Client: How does an antibody hold a surface where greasy side chains lie among acids and bases that are costly to strip of water? That is the problem at this largely helical site on the photosystem II reaction center protein Psb28 from Cyanidioschyzon merolae.

Target: MASIQFIQGVDEDIIPTVRLTRSRDGQTGTAVFRFVQPKLLQQQGEITGMYMIDEEGEIVTREVQAKFVNGQPQIIEALYVMKNAQAWERFMRFMNRYAEAKGLSFQRS

Starting Fv: VH: QVQLVQSGAEVKKPGASVKVSCKAFGYTFEILNVHWVRQAPGQGLEWVGWILPLFDETKYAQKFQGRVTMTRDTSISTAYMELSRLRSDDTAVYYCARLILGRRSYRFDVWGQGTMVTVSS VL: DIQMTQSPSSVSASVGDRVTIACRASQDISSYLNWYQQRPGKAPQLLIYAASTLQSGVPSRFSGSGSGTDFTLTINSLQPEDFATYYCQQATYSTSTFGGGTKLEIK

Backbone model:
Amino acid sequence: MASIQFIQGVDEDIIPTVRLTRSRDGQTGTAVFRFVQPKLLQQQGEITGMYMIDEEGEIVTREVQAKFVNGQPQIIEALYVMKNAQAWERFMRFMNRYAEAKGLSFQRS
Amino acid sequence: QVQLVQSGAEVKKPGASVKVSCKAFGYTFEILNVHWVRQAPGQGLEWVGWILPLFDETKYAQKFQGRVTMTRDTSISTAYMELSRLRSDDTAVYYCARLILGRRSYRFDVWGQGTMVTVSS
Amino acid sequence: DIQMTQSPSSVSASVGDRVTIACRASQDISSYLNWYQQRPGKAPQLLIYAASTLQSGVPSRFSGSGSGTDFTLTINSLQPEDFATYYCQQATYSTSTFGGGTKLEIK
Repeated sequence: MASIQFIQGVDEDIIPTVRLTRSRDGQTGTAVFRFVQPKLLQQQGEITGMYMIDEEGEIVTREVQAKFVNGQPQIIEALYVMKNAQAWERFMRFMNRYAEAKGLSFQRS
Repeated sequence: QVQLVQSGAEVKKPGASVKVSCKAFGYTFEILNVHWVRQAPGQGLEWVGWILPLFDETKYAQKFQGRVTMTRDTSISTAYMELSRLRSDDTAVYYCARLILGRRSYRFDVWGQGTMVTVSS
Repeated sequence: DIQMTQSPSSVSASVGDRVTIACRASQDISSYLNWYQQRPGKAPQLLIYAASTLQSGVPSRFSGSGSGTDFTLTINSLQPEDFATYYCQQATYSTSTFGGGTKLEIK
């Protein structure tokens, strides 16, 4: 089953919103994941990335940062850059599986 | 239950346009390409093009460049194909199909029921 | 553009027969080859994808083989419901090309 983890072995239960972009020639794209009050904010341990896990293995991005609301870390944003068509297609397979399993909101860029 | 449901049959005169709809049910419409494929009576399948609904991104077969326009309304999970300057050899059943991606495959796993478009004077 | 050539264009066969249908691509398409079945008056239905993987619900009497440019659909022990037209398809994310079809008729 498709899942997202910030700590390996620990599923993130908060469902993100996702903003997708895609180049006109279809060769590149980006995905920005936004998690409001994810449970990882209550845990100890160094966050080294966001892991997108499905039956094909893992997709990893290390572009993960906290966003603050009223001085408190309330939001995690992760950026995944797709450098070629193969990366886009692999990511879309994950996203379809994750959307089927969990539900998902998309924002167009 | 995943399905694609198309609009009803159309009869048109040469020179007119036709717009066929394809409503999606049971899956995330925005992120999977919707393809259009036509079949003239007694003939084989001919690929027309696709739309990726999230971005309103399209690609058309060269034969149809300049005459086909694919659009969508994501609020009702519906894709459209409009073919202009119709001629008698555009008489065909027009199908929509969704593209599903596998590790080493790109395939049309769900098809609409087809829309007969008849172009006659 | 990639061209897909199917042969034969039609075949007559009896229930219980074994039938083989060929599909040739104009250039190497690896295993990106699908087979569809279309019964009269119906939309096509996916039968085999990735050259040899059976779609869910497809009987095991159907099999696919090949890679590169030459592909084969085999139907072992034909049943009455197998009399239909069969199409191969090369597909990428961006484009799709169908073969001309093979009509399987009852002898």

Consultant: The structures and binding outcomes here are all computer predictions, with nothing measured. Numbering runs sequentially along each chain. I mark antibody residues VH or VL, so unmarked residues are the target's. Each variant is built on, and compared with, the best design so far, the incumbent.

Client: What comes of VH F55I, VH G102D and VL Y93M together?

Consultant: Predicted binding is improved, and this becomes the incumbent. VH Ile55 in CDR-H2 keeps the phenylalanine's contacts with Leu20 and Trp88 but gives up Thr21 and Arg22. VH Asp102 in CDR-H3 only grazes Arg93, as the glycine does. VL Met93 in CDR-L3 stays against Glu89 and also reaches Met92. Aliphatic side chains may fit these nonpolar spots better, but this variant alone cannot divide the credit.

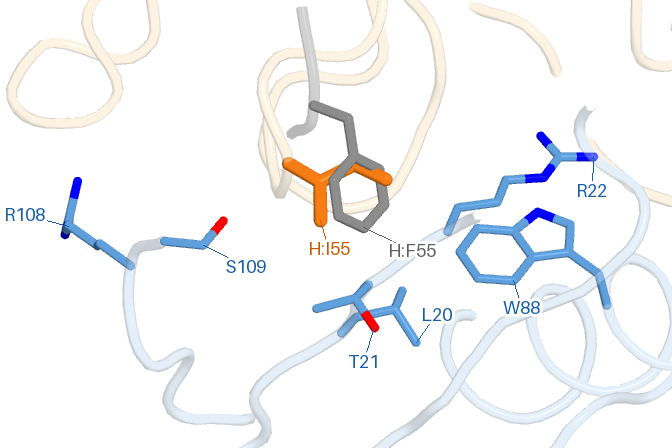
VH F55I beside target Leu20, Thr21, Arg22 and Trp88, with the old side chain gray, the new one orange and target residues blue. In every panel, a dashed line is a polar contact in that particular model; some don't hold up in repeat predictions, and the text doesn't count them.

Client: And VH Y106G, in CDR-H3?

Consultant: Predicted binding is sharply reduced. VH Tyr106 lies against Glu89 and hydrogen-bonds to it, whereas the glycine variant has no reliably placed complex. The cause could be the missing contact, the extra flexibility glycine gives the loop, or both.

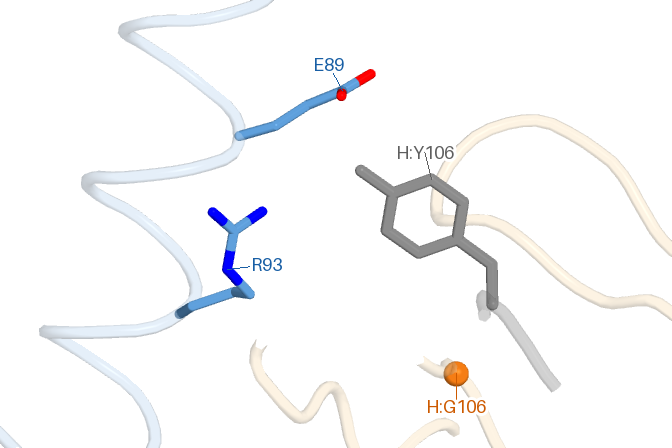
VH Y106G with target Glu89 and Arg93.

Client: What does VH D102E do?

Consultant: It greatly reduces predicted binding. The aspartate only brushes Arg93, and with glutamate the antibody's placement becomes uncertain. The charge is the same and the side chain just one methylene longer, so the contacts do not explain so large a loss.

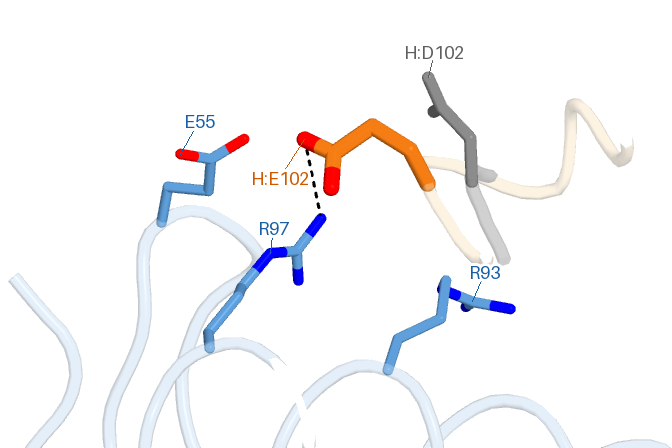
VH D102E with target Glu55, Arg93 and Arg97.

Client: How about combining VH I31D, R103N and Y106H?

Consultant: Predicted binding is much reduced, and no dependable pose emerges. In the incumbent, VH Ile31 in CDR-H1 rests on Met95, Asn96 and Phe106, VH Arg103 in CDR-H3 forms a salt bridge with Glu56, and VH Tyr106 bonds to Glu89. A carboxylate in a mostly nonpolar spot is plausibly costly, but any of the swaps could be responsible.

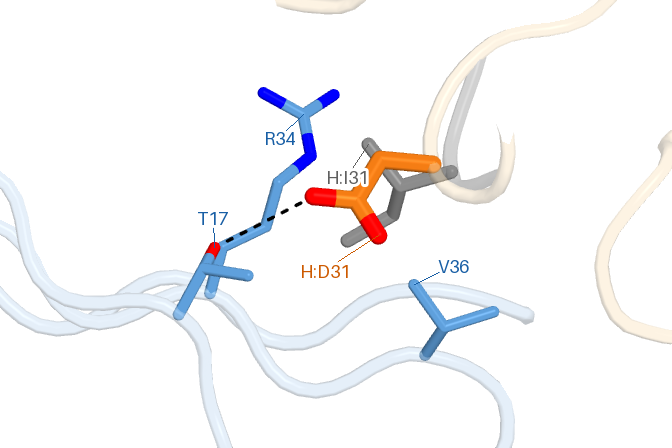
VH I31D with target Thr17, Arg34 and Val36, the old binder laid onto the new pose.

Client: And VH E30T, L52I and Y106H?

Consultant: Here too predicted binding is strongly reduced, with no trustworthy pose. The swaps disturb VH Glu30 on Phe106, VH Leu52 on Met92 and VH Tyr106 on Glu89. This variant shares VH Y106H with the previous one, which raises suspicion, but the histidine is not tested alone.

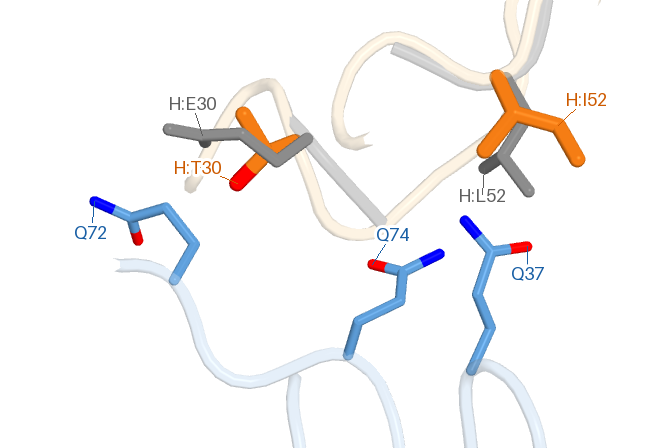
VH E30T and L52I with target Gln37, Gln72 and Gln74, the old binder superimposed on the new pose.

Client: What about VH L32F, in CDR-H1?

Consultant: Predicted binding is improved, so the swap is carried forward. Leucine touches Asn96, while the ring spans both Asn96 and Glu100, probably covering more of the helix. Elsewhere, VH Ile31 trades Asn96 for Met92, and VH Asp102 gains a salt bridge to Arg97, though it also nears the like-charged Glu55.

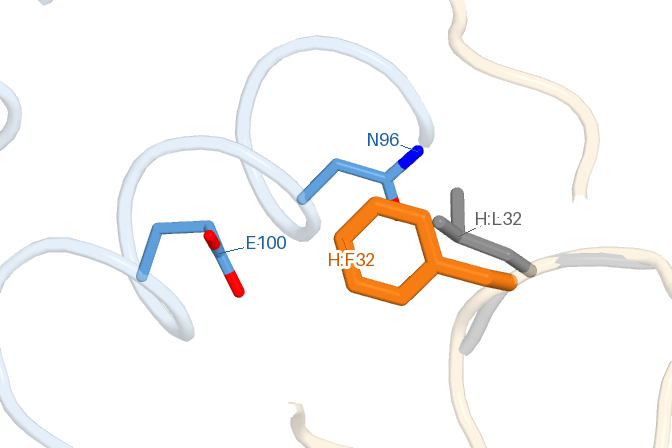
VH L32F with target Asn96 and Glu100.

Client: Suppose that ring gains a hydroxyl, with VH F32Y?

Consultant: Then predicted binding is reduced. Tyrosine keeps Asn96 and hydrogen-bonds to Glu100 instead of packing against it. Other polar links appear, including a salt bridge from VH Glu30 to Arg108, but VH Thr28 leaves Phe106 and VH Ile31 leaves Met92 and Met95. The new bonds seem not to repay the lost nonpolar packing.

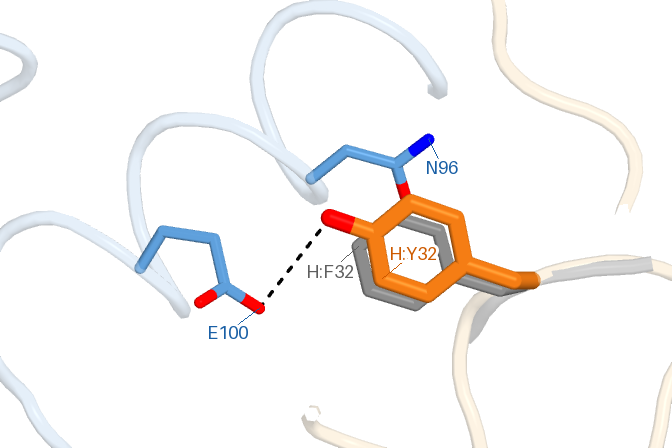
VH F32Y with target Asn96 and Glu100.

Client: How does VH I55F, restoring the starting residue, fare?

Consultant: Predicted binding is reduced by a wide margin. The ring adds Thr21 and Arg22 to the isoleucine's Leu20 and Trp88. However, packing is lost between VH Leu52 and Met92, VH Glu57 and Arg22, and VH Leu101 and Arg93. I infer that its bulk keeps other residues from settling against the target. Isoleucine stays.

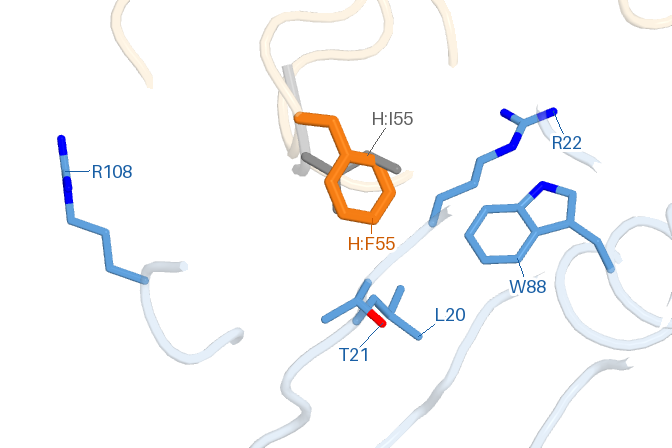
VH I55F with target Leu20, Thr21, Arg22 and Trp88.

Client: What happens with VH R103G?

Consultant: Predicted binding is essentially unchanged, and the incumbent stands. The salt bridge to Glu56 disappears, and glycine merely skims Arg97. Meanwhile VH Leu101 gains a backbone hydrogen bond to Asn96, and VH Tyr106 meets Arg93. Either these compensate or the bridge is worth little, as is common for exposed ion pairs.

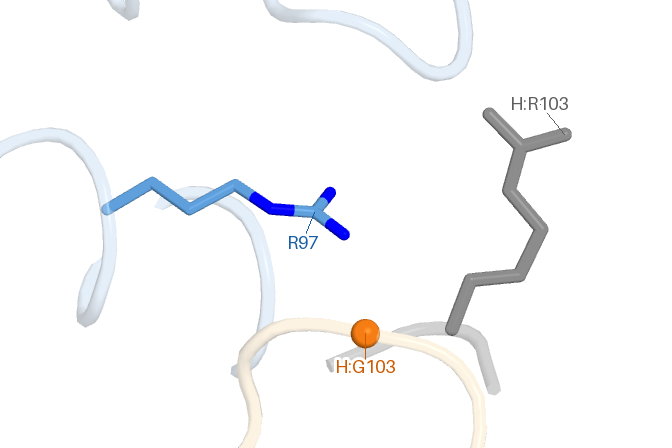
VH R103G with target Arg97, the old binder overlaid on the new pose.

Client: And VH T28V, in CDR-H1?

Consultant: That improves predicted binding and joins the incumbent. Both residues sit against Ala99 and Phe106. Valine has nearly threonine's shape, with a methyl in place of the hydroxyl, so it probably covers this nonpolar patch without the cost of pulling a polar group out of water.

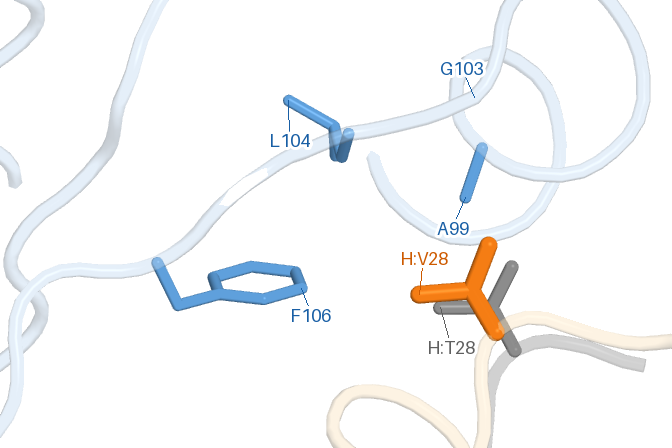
VH T28V with target Ala99, Gly103, Leu104 and Phe106.

Client: Where does VH R103H leave us?

Consultant: With improved predicted binding and a new incumbent. Arginine here pairs with Glu56 but also lies near the positive Arg93. Histidine still touches both, gives up the salt bridge and hydrogen-bonds to Arg97. A mostly neutral ring may suit this mixed-charge patch because it can bond without being repelled.

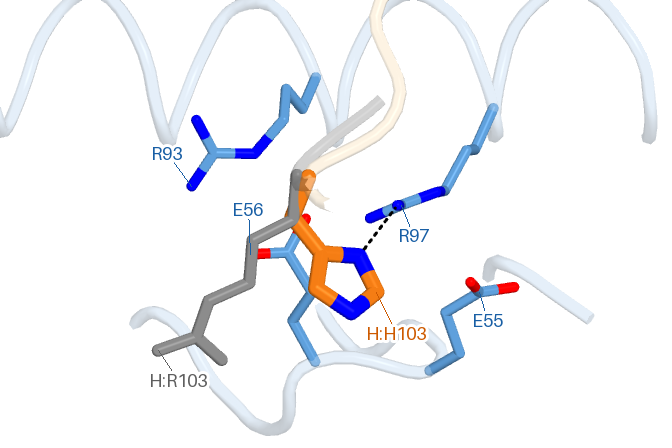
VH R103H with target Glu55, Glu56, Arg93 and Arg97.

Client: What of VH L52M, L54I and Y106N as a set?

Consultant: Predicted binding is about the same, so none is kept. In CDR-H2, VH Met52 adds Trp88 to the existing Met92 contact, and VH Ile54 meets Leu20 and Phe106 just as leucine does. VH Asn106 loses the tyrosine's hydrogen bonds, which by now involve both Glu89 and Arg93. Arg108 gains a salt bridge with VH Asp56 but also nears VH Arg72. Gains and losses may cancel, or each may be small.

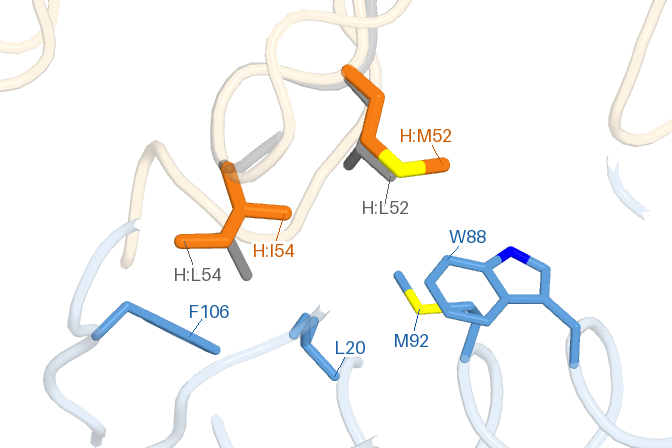
VH L54I and L52M with target Leu20, Trp88, Met92 and Phe106.

Client: What if VH V28T brings threonine back?

Consultant: Predicted binding is reduced, and valine remains. The partners are still Ala99 and Phe106, although VH Arg72 now approaches the like-charged Arg108. The swap tells the same story in both directions, supporting the idea that this spot prefers methyl to hydroxyl.

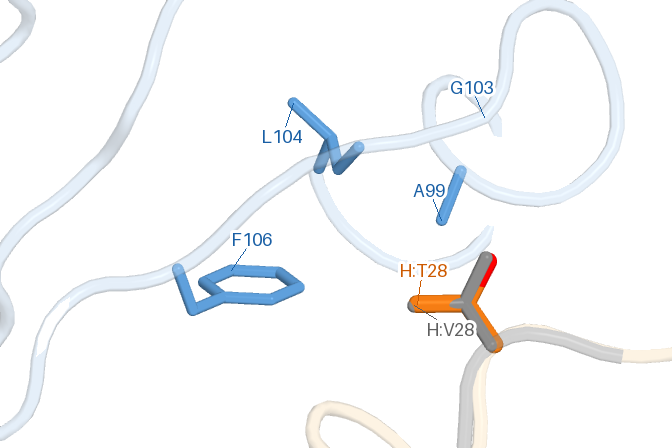
VH V28T with target Ala99, Gly103, Leu104 and Phe106.

Client: How does VH I31V compare?

Consultant: It leaves predicted binding effectively unchanged and is not adopted. The shorter side chain holds Met95 and Phe106 but loses Met92 and a backbone hydrogen bond to Asn96. VH His103 also exchanges its packing on Glu56 and Arg93 for a hydrogen bond to Glu55. The remaining nonpolar contact appears sufficient.

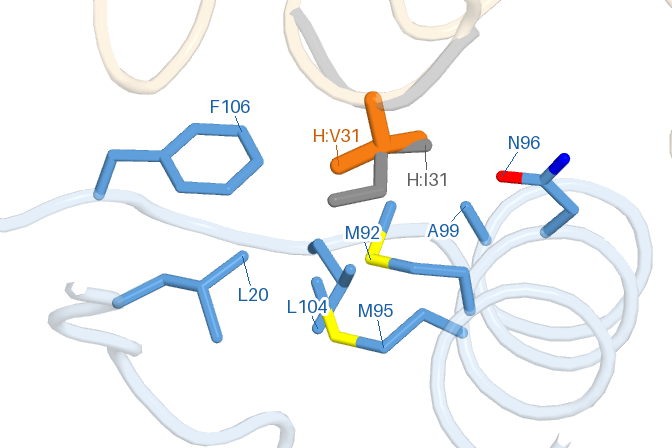
VH I31V with target Met92, Met95, Asn96 and Phe106.

Client: And on the other chain, VL M93L?

Consultant: There is no real change in predicted binding, so methionine is retained. It reaches Trp88, Glu89 and Met92, whereas leucine touches only Glu89. That extra reach apparently adds little, unless a new contact between VH Val28 and Gly103 offsets its loss.

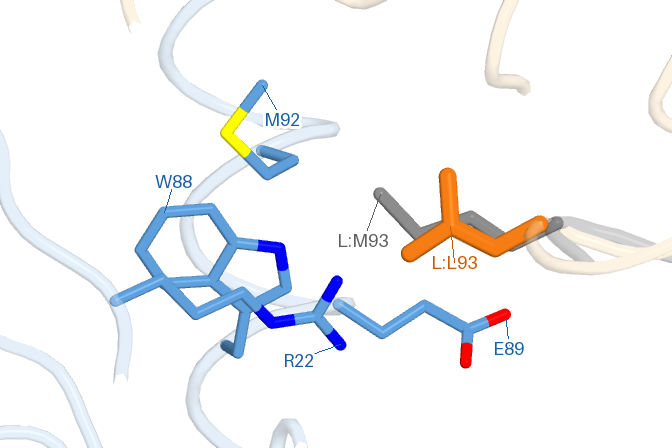
VL M93L with target Trp88, Glu89 and Met92.

Client: What follows from VH H103S?

Consultant: Reduced predicted binding, so histidine keeps its place. Serine still contacts Glu56 and Arg93 but lacks the hydrogen bond to Arg97, and VH Glu57 loses its packing against Arg22. Arginine and glycine lack that bond too, which suggests it contributes to histidine's advantage.

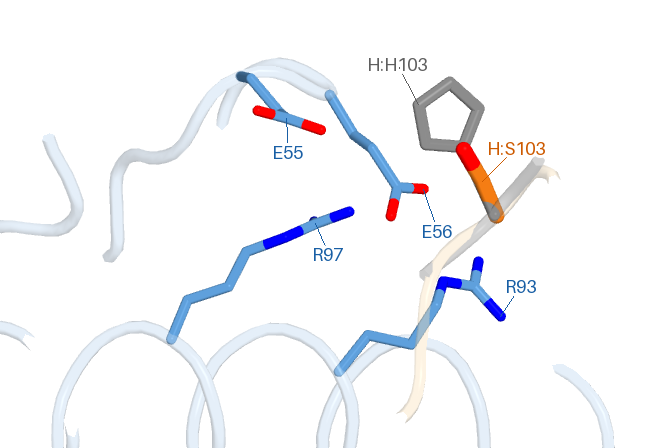
VH H103S with target Glu56, Arg93 and Arg97.

Client: What does VH Y106N do on its own?

Consultant: Predicted binding is roughly unchanged, and the incumbent holds. Tyrosine packs against and bonds to Glu89 and Arg93, while asparagine finds no lasting partner. New contacts elsewhere may compensate: VH Val28 with Gly103, VH Phe32 with Ala99, and a backbone hydrogen bond from VH Leu101 to Asn96.

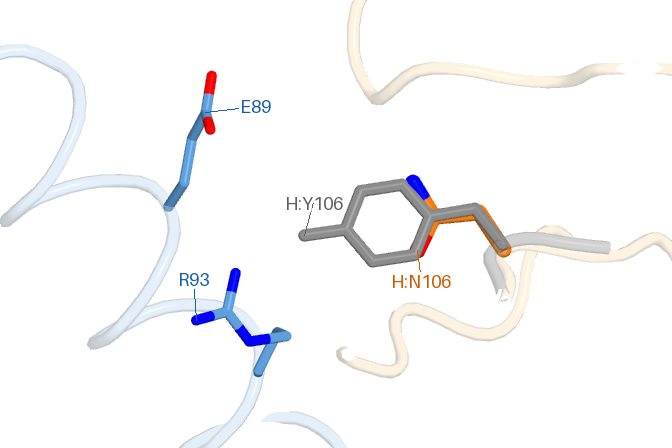
VH Y106N with target Glu89 and Arg93.

Client: And VH Y106S?

Consultant: Predicted binding again stays level, and the swap is not kept. Serine also loses hold of Glu89 and Arg93, while VH Arg104 gains a salt bridge to Glu55. The tyrosine's contacts therefore look dispensable in this incumbent. The large loss with glycine may reflect loop flexibility, or an earlier incumbent with less support elsewhere.

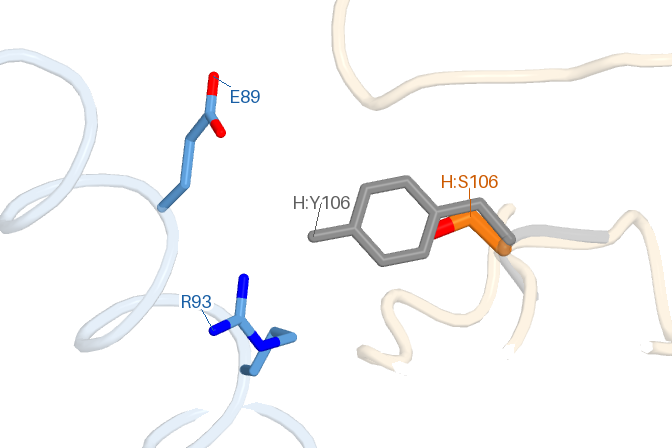
VH Y106S with target Glu89 and Arg93.

Client: Which design comes out best overall?

Consultant: The one carrying VH T28V, L32F, F55I, G102D and R103H, plus VL Y93M. Its predicted binding is greatly improved over the start, and its interface is modelled with confidence.

Final Fv: VH: QVQLVQSGAEVKKPGASVKVSCKAFGYVFEIFNVHWVRQAPGQGLEWVGWILPLIDETKYAQKFQGRVTMTRDTSISTAYMELSRLRSDDTAVYYCARLILDHRSYRFDVWGQGTMVTVSS VL: DIQMTQSPSSVSASVGDRVTIACRASQDISSYLNWYQQRPGKAPQLLIYAASTLQSGVPSRFSGSGSGTDFTLTINSLQPEDFATYYCQQATMSTSTFGGGTKLEIK

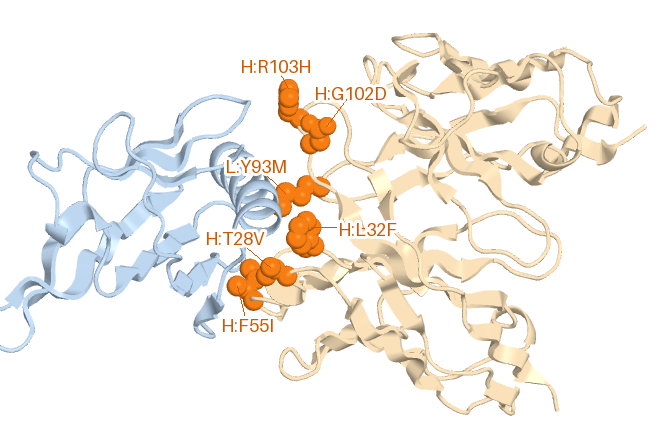
The whole final complex, with the target pale blue, the binder pale orange and side chains that differ from the start as orange spheres.

Client: So what does this target want from a binder?

Consultant: The predictions favor well-fitted nonpolar side chains over Leu20, Trp88, Met92, Met95, Ala99 and Phe106. The clearest preferences there are VH Val28 over threonine and VH Ile55 over phenylalanine. VH Ile31, where valine also serves, completes that cover with VH Leu52, VH Leu54 and VH Leu101. Next door, VH Phe32 spans Asn96 and Glu100 and is favored over leucine or tyrosine.

Among the charged residues, they favor VH His103 bonding to Arg97. The modelled interface also pairs VH Asp102 with Arg97, VH Glu57 with Arg22 and VH Arg98 with Glu100, although no swap tests the latter two pairs. VL Met93 tolerates leucine, and VH Tyr106 tolerates asparagine or serine in the final setting.

They argue against glutamate in place of VH Asp102 and glycine in place of VH Tyr106, at least in the earlier setting. They also warn against added bulk or hydrogen bonds that come at the expense of neighboring nonpolar packing.